User: The target is an Ecp2 effector protein domain-containing protein from Aspergillus. Where does this 76-residue minibinder sit on it?

Target: MVSIKSALVTLALSTTALAGVRCGSSELEAPKDQLQQCIDELHARDQELCTVPAGQLNMGFVHIGTAMITGVHNDGNTEEDTSSWCGHVADAAQEILDQCGGDKDTVSGSNEAYGNGNLSVNLIYRDEDGPDT

Starting binder: SKKEALKELRKAVKKNEKKMSPKLAKALKKVVKGEVSDNEMKQIFNSLEDFFRRNYEDPESKRIIKILFKLYKELQ

Modelled complex:
């Protein structure tokens, strides 16, 4: 006999996994063509793990020109690694680019990686000429 | 508290403003004016964490990164 509580837990888990696209700051938008190159690189790494390590809030997965795709611990909990396949990160990133770009040549935003609501995928500006190290 | 953490963050940003990209500096001015949504603020905090993490061995950067963790968690 399936209880209503069990059904609600299943729905909550599914909703968390598909939290959806949120368009980001207009000031930190990156060029769409460079972001598409970032997405294509992550698709080429399809079956690699894209991991945000414990002990830090974010990890830059790929940086081309002034465009970067990052992973972020979605709930701010940095006590454990959070990972998704890089192909799933790329799919989530493509949704942001498609939904938030509009007619502009720049975009920023966030989405959750498929199958991992704890990993937020972000498209964002990063100055290539700024301090790296 | 959130208010105290934001005050400390504002001081650190002002100290490091000349090292920041113009885009990041503009974004932070919008945060100060209250002209950003919570999601935009999360993205700006992620960019700040990236900026300060690149200087992680500096004790001030380590302290600011901890403040950013706290603020980011409070925006959830």
């Amino acid at each position: 006999m399936v209880s209503i509580k069990s059904a609600l837990v299943t729905l909550a888990l599914s909703t968390t996994a598909l939290a959806g696209v949120r368009c980001g700051s207009s000031e930190l938008e990156a060029p769409k063509d460079q972001l598409q190159q970032c997405i294509d690189e992550l698709h080429a790494r399809d079956q690699e793990l894209c991991t945000v390590p414990a002990g830090q809030l974010n990890m830059g997965f790929v940086h081309i020109g002034t465009a970067m795709i990052t992973g972020v611990h979605n709930d701010g909990n940095t006590e454990e690694d959070t990972s998704s396949w890089c192909g799933h990160v790329a799919d989530a990133a493509q949704e942001i680019l498609d939904q938030c770009g509009g007619d502009k040549d720049t975009v920023s935003g966030s989405n959750e990686a498929y199958g991992n609501g704890n990993l937020s995928v972000n498209l964002i500006y990063r100055d290539e000429d700024g301090p790296d190290t | 508290s959130k208010k105290e953490a934001l005050k400390e963050l504002r001081k650190a940003v002002k100290k490091n403003e000349k090292k920041m990209s113009p885009k990041l500096a503009k974004a932070l001015k919008k945060v100060v004016k209250g002209e950003v949504s919570d999601n935009e603020m999360k993205q700006i905090f992620n960019s700040l964490e990236d900026f300060f993490r690149r200087n992680y061995e500096d004790p001030e950067s380590k302290r600011i990164i901890k403040i950013l963790f706290k603020l980011y968690k409070e925006l959830q």

Model: Binder helices 2, 3 and 4 lie against a patch of target strands and the loops around target Glu27, Leu57, Asn74 and Asp127. The structures and all effects on binding come from computation, with nothing measured.

User: What happens with Glu40 to Ile and Asp50 to Val, both in binder helix 3?

Model: Glu40 touches target Ser25, and Asp50 forms a salt bridge with target Arg126. The variant ranks far lower, so the start remains the working design. No reliable pose emerges. Branched, greasy side chains may suit these polar surroundings poorly, but neither mutation is isolated.

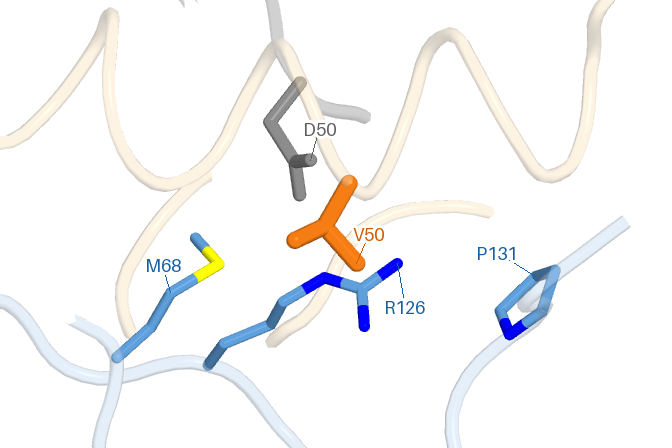
Asp50 to Val, overlaid on the earlier pose near target Met68, Arg126 and Pro131, with the old side chain gray, the new orange and target residues blue. The close-ups each come from a single predicted structure, whose polar contacts are dashed; some don't hold up in repeat predictions, and the text doesn't count them.

User: What about Lys23 to Arg in helix 2, with Gln43 to Phe in helix 3?

Model: Both original residues hydrogen-bond to the target backbone, Lys23 at Glu29 and Gln43 at Ser25. The predicted effect is positive, and this becomes the working design. Arg23 adds a bond to the backbone of target Glu27, while Phe43 lies against target Gly24, Gly109, Ser110, Asn122 and Ile124. The glycines probably leave room for a flat ring, though either mutation could supply the gain.

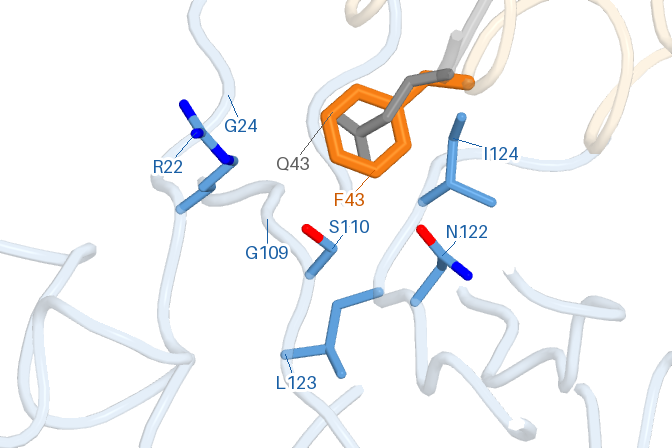
Gln43 to Phe beside target Gly24, Gly109, Asn122 and Ile124.

User: And Asn46 to Asp with Phe51 to Arg, in helix 3?

Model: Asn46 hydrogen-bonds to target Asn58, and Phe51 rests against target Arg126 and Asp127. The calculation strongly disfavors the pair, which is dropped. The binder cannot be placed with confidence. Burying Asp46 or bringing Arg51 near positive target Arg126 could each be costly.

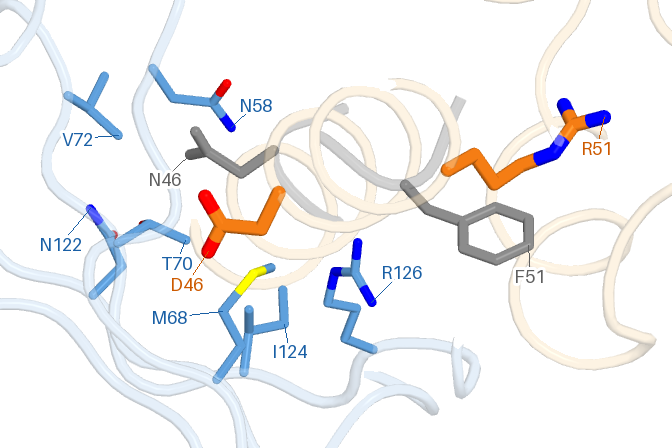
Asn46 to Asp and Phe51 to Arg, overlaid on the earlier pose near target Asn58, Val72 and Arg126.

User: How do Leu24 to Tyr, Glu49 to Tyr and Phe69 to Lys fare together?

Model: From helices 2, 3 and 4 respectively, Leu24 touches target Asp127, Glu49 target Leu57, and Phe69 target Gly55 and Leu57. The set is expected to enhance affinity and joins the working design. Tyr24 reaches target Leu28 and Tyr125 and bonds to the target backbone at Asp127. Tyr49 covers target Gln56 through Asn58, bonding to the backbone there, and Lys69 hydrogen-bonds to target Gly55 and Thr78. Combining packing with polar bonds plausibly helps, but the credit cannot be divided.

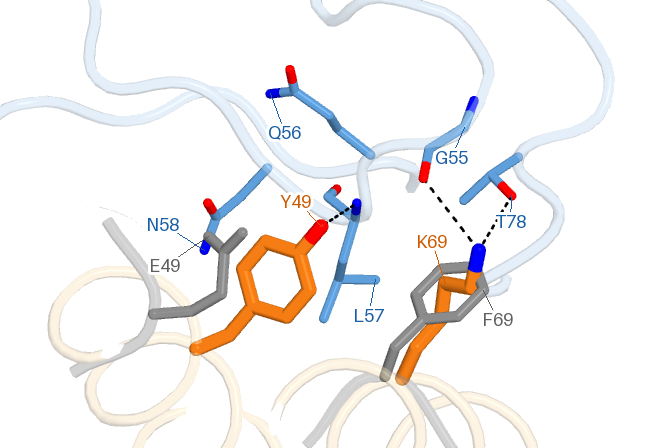
Phe69 to Lys and Glu49 to Tyr, with target Gly55 through Asn58 and Thr78.

User: What of Arg23 to Tyr with Ser47 to Trp?

Model: Arg23 meets target Glu29 and Tyr125, while Ser47, in helix 3, touches target Ile124. The predicted effect is strongly negative, and neither mutation is kept. Without a dependable pose, crowding by the large rings is only a guess.

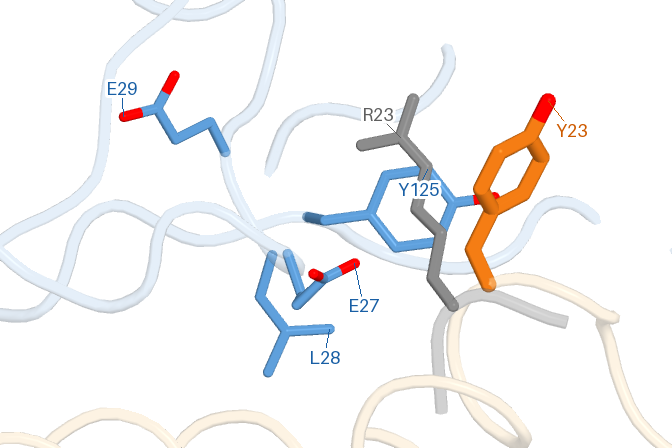
Arg23 to Tyr, overlaid on the earlier pose near target Glu29 and Tyr125.

User: Suppose we take Ser21 to Trp, in a loop, and Phe43 to His?

Model: Ser21 contacts target Tyr125 and Asp127, and Phe43 covers the patch around target Gly109. This variant ranks lower and is set aside. Trp21 touches target Asp127 and Asp129 without the former backbone hydrogen bond, and His43 loses target Gly109, Asn122 and Leu123. The smaller, more polar ring may cover that patch less well, although Trp21 could also be responsible.

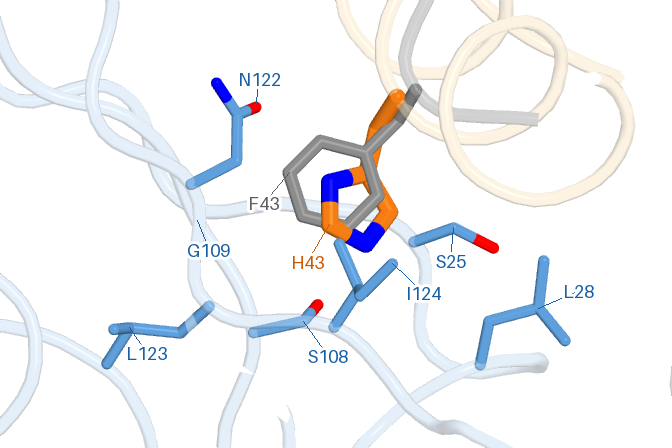
Phe43 to His among target Ser25, Ser108, Gly109 and Ile124.

User: What does Tyr72 to Arg do in helix 4?

Model: Binder Tyr72 nestles against target Leu57, Val72 and Gly76 and hydrogen-bonds to the backbone of target Asn74. The mutation is predicted to destabilize the complex, so tyrosine stays. Arg72 only grazes target Leu57, suggesting that a flexible, charged chain cannot replace the ring on this hydrophobic patch.

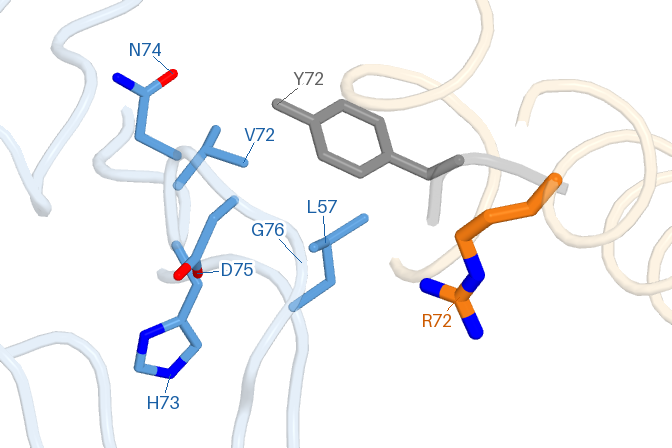
Tyr72 to Arg near target Leu57, Val72, Asn74 and Gly76.

User: And Ile44 to Val, in helix 3?

Model: Ile44 touches target Ser25. The ranking is essentially unchanged, and the working design keeps isoleucine. Val44 meets target Leu28 instead, apparently an even trade.

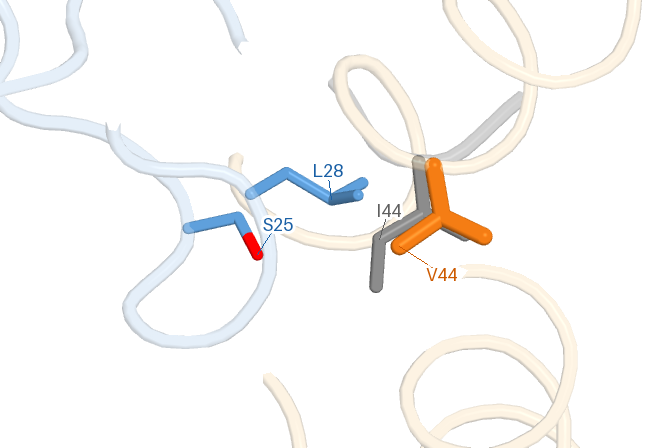
Ile44 to Val with target Ser25 and Leu28.

User: How about Ile44 to Tyr?

Model: The contact at stake is again target Ser25. The predicted effect is about neutral, so Ile44 remains. Tyr44 also meets target Leu28, and the position seems tolerant of different sizes.

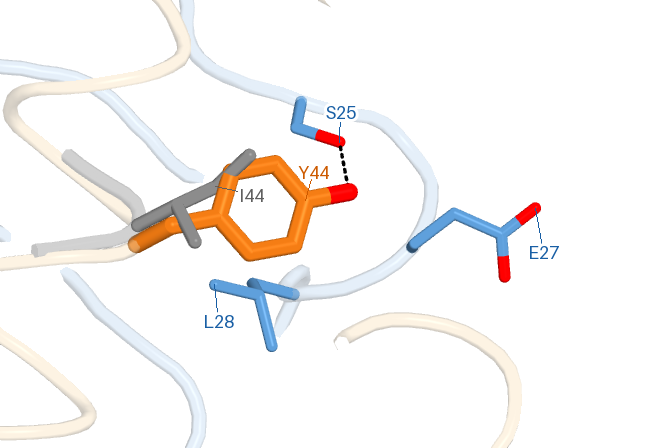
Ile44 to Tyr with target Ser25, Glu27 and Leu28.

User: What follows from Tyr72 to Met?

Model: The tyrosine spans target Leu57, Val72, Asn74 and Gly76. Methionine is expected to reduce affinity and is not adopted. It retains only target Leu57, so hydrophobicity alone appears insufficient.

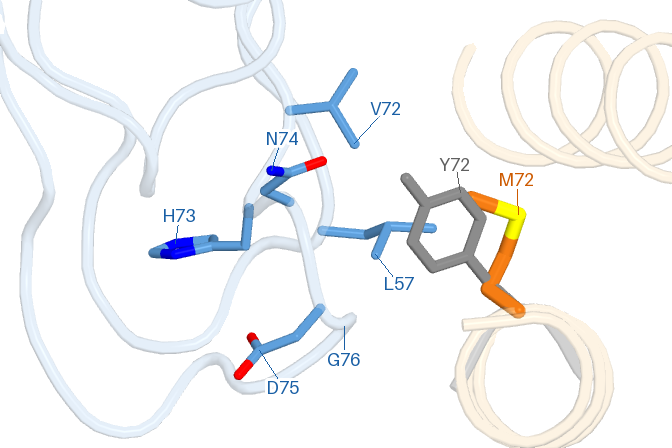
Tyr72 to Met near target Leu57, Val72 and Asn74.

User: And Gln76 to Tyr, at the binder's C-terminus?

Model: Gln76 leans on target Asp75. The calculation has no clear preference, so glutamine stays. Tyr76 adds contact with target Asn74, which may count for little at a mobile chain end.

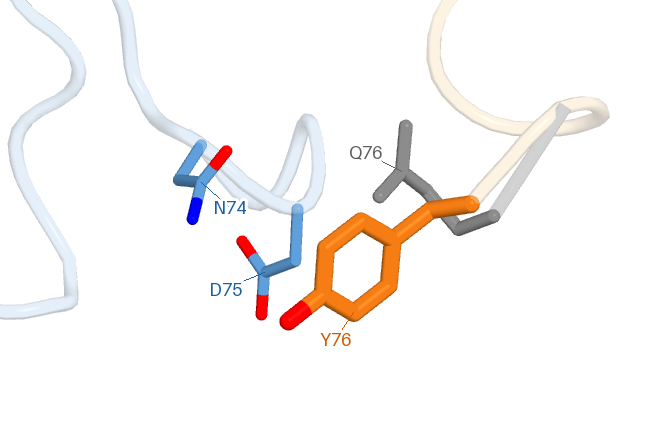
Gln76 to Tyr beside target Asn74 and Asp75.

User: How does Tyr72 to Leu compare?

Model: Tyr72 links target Leu57 and Val72 with the loop around target Asn74. Leucine ranks lower and is discarded. It merely brushes target Leu57. Like arginine and methionine, it loses both the broad packing and the backbone hydrogen bond, so either or both may matter.

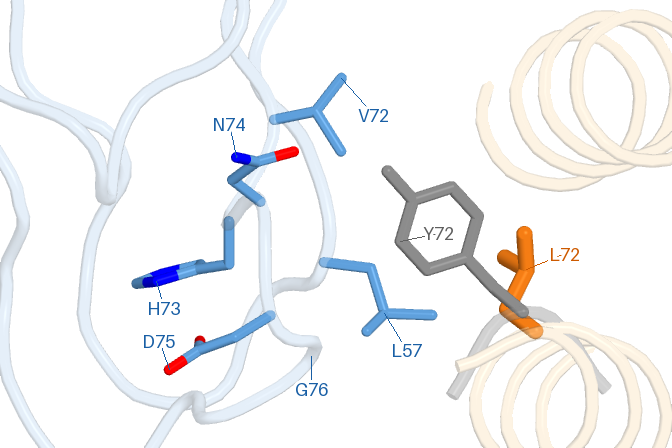
Tyr72 to Leu near target Leu57, Val72 and Asn74.

User: What about Arg23 to Lys with Tyr49 to Gln?

Model: Arg23 contacts target Glu29 and Tyr125, and Tyr49 lies along target Gln56 through Asn58. The pair is disfavored by the calculation, leaving the working design unchanged. Lys23 preserves the arginine's contacts, whereas Gln49 touches only target Leu57 and loses the bond to its backbone. That points to the missing tyrosine, without proving it.

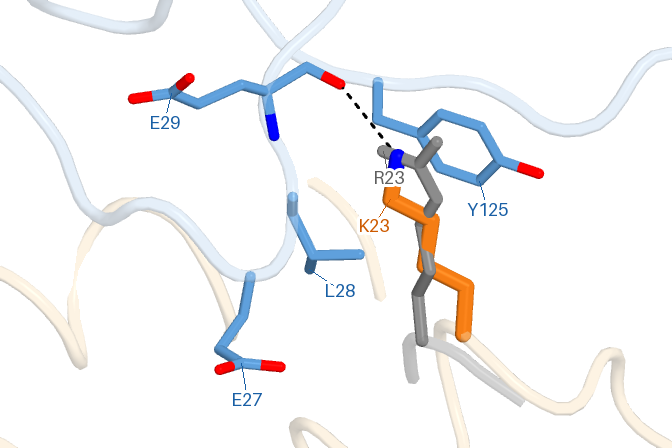
Arg23 to Lys with target Leu28, Glu29 and Tyr125.

User: And Tyr49 to Leu together with Tyr72 to Leu?

Model: Both tyrosines touch target Leu57 and hydrogen-bond to the target backbone. This variant is predicted to destabilize the complex greatly, so both are retained. The leucines make neither bond and reach only target Leu57, Leu72 scarcely so. Since the drop exceeds that for Tyr72 to Leu alone, Tyr49 probably contributes too.

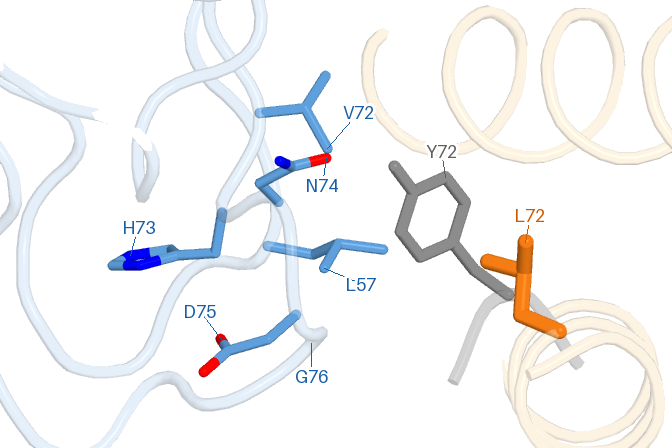
Tyr72 to Leu in the paired variant, near target Leu57, Val72 and Gly76.

User: What comes of Tyr24 to Ala with Arg53 to Val?

Model: Tyr24 sits against target Leu28, Tyr125 and Asp127, while Arg53, in helix 3, skims target Gln56 and Asn58 through Gly60. The predicted effect is negative, and the pair is dropped. Neither replacement holds a lasting target contact. Tyr24 has more packing to lose, making it the likelier cause.

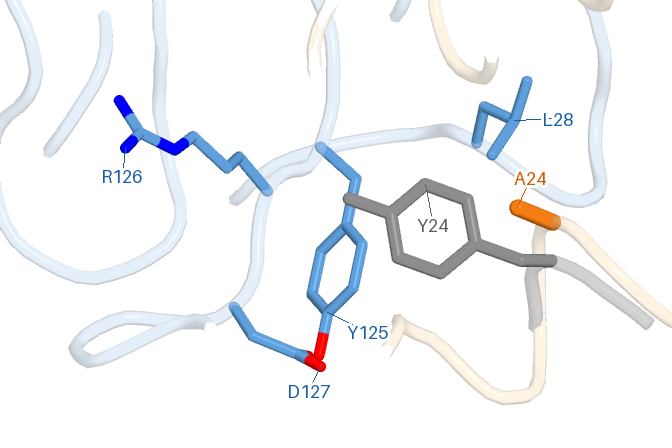
Tyr24 to Ala with target Leu28, Tyr125 and Asp127.

User: What about Asn46 to Ala?

Model: Asn46 touches target Val72 and bonds through its own backbone to target Asn58. Alanine ranks higher and enters the working design. Both contacts persist, and binder Lys42 and Arg53 gain hydrogen bonds to target Asn74 and Gln56 respectively, though binder Asn39 and Lys69 lose bonds to the target backbone. A small, helix-friendly side chain may fit here without burying a polar group.

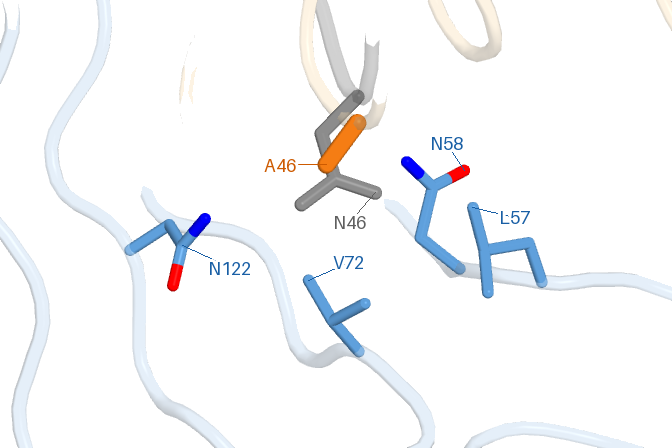
Asn46 to Ala near target Leu57, Asn58, Val72 and Asn122.

User: And Asp50 to Gly with Phe51 to Tyr?

Model: Asp50 now only grazes target Asn58, Met68 and Ile124, and Phe51 touches target Asp127. The pair is predicted to stabilize the complex and is carried forward. Gly50 hardly meets the target, Tyr51 rests on target Glu128, and binder Arg53 gains hydrogen bonds to target Asn58. Removing a poorly paired charge may let the helix settle, but the mutations' effects are not separated.

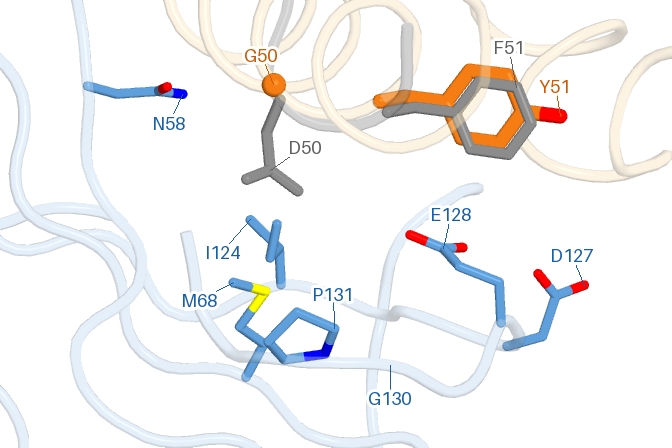
Phe51 to Tyr and Asp50 to Gly, with target Asn58, Met68, Asp127 and Glu128.

User: How do Ser21 to Tyr and Arg53 to Ala fare?

Model: Ser21 hydrogen-bonds to target Asp127, and Arg53 to target Gln56, Asn58 and Thr133. The variant is expected to reduce affinity and is not kept. Tyr21 reaches target Asp127, Gly130 and Pro131, but Ala53 makes no persistent contact. Losing the arginine's bonds may be the cost, or bulk at position 21 may be unwelcome.

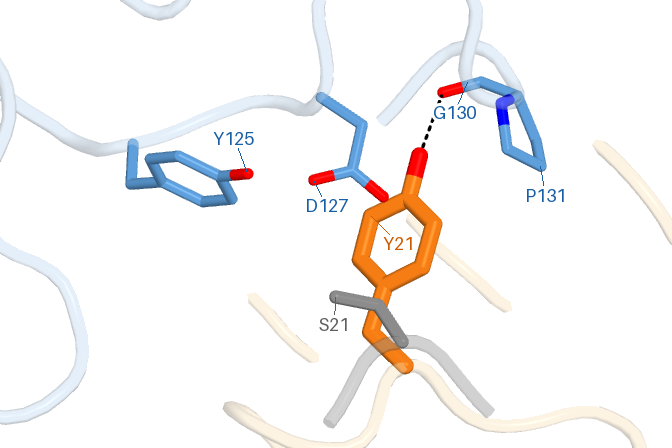
Ser21 to Tyr with target Asp127, Gly130 and Pro131.

User: Which design ranks highest overall?

Model: The working design, which ranks far above the start. It carries Lys23 to Arg, Leu24 to Tyr, Gln43 to Phe, Asn46 to Ala, Glu49 to Tyr, Asp50 to Gly, Phe51 to Tyr and Phe69 to Lys.

Its sequence: SKKEALKELRKAVKKNEKKMSPRYAKALKKVVKGEVSDNEMKFIFASLYGYFRRNYEDPESKRIIKILKKLYKELQ

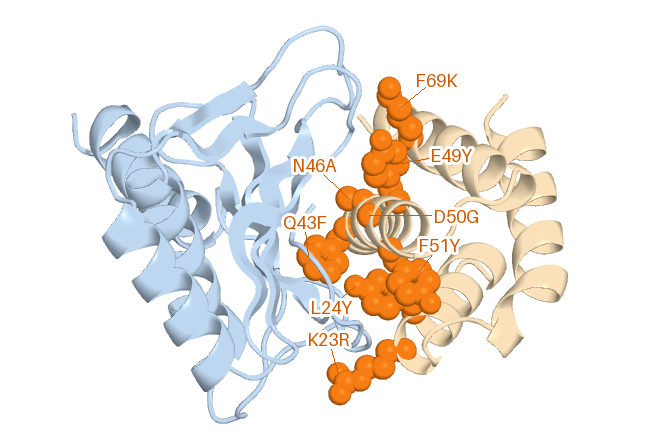
The whole final complex, with the target pale blue, the binder pale orange and side chains that differ from the start as orange spheres.

User: So what does this target want from a binder?

Model: The predictions favor aromatic rings that pack broadly, often with a hydrogen bond to the target backbone. The clearest case is binder Tyr72, against target Leu57, Val72 and Asn74. Combined mutations also support Tyr49 along target Leu57 and Asn58, Phe43 over target Gly24, Gly109 and Ile124, and Tyr24 against target Leu28 and Tyr125.

Around these, the favored binder has long hydrogen-bond donors at Arg23, Arg53 and Lys69, a small Ala46, and Gly50 paired with Tyr51. Binder positions 44 and 76 accept the substitutions tried without predicted gain.

The calculation disfavors replacing the key tyrosines with nonaromatic side chains. It also argues against branched hydrophobic residues at binder positions 40 and 50, new charges at 46 and 51, and bulky rings at 23 and 47, although each of those warnings rests on a pair of mutations.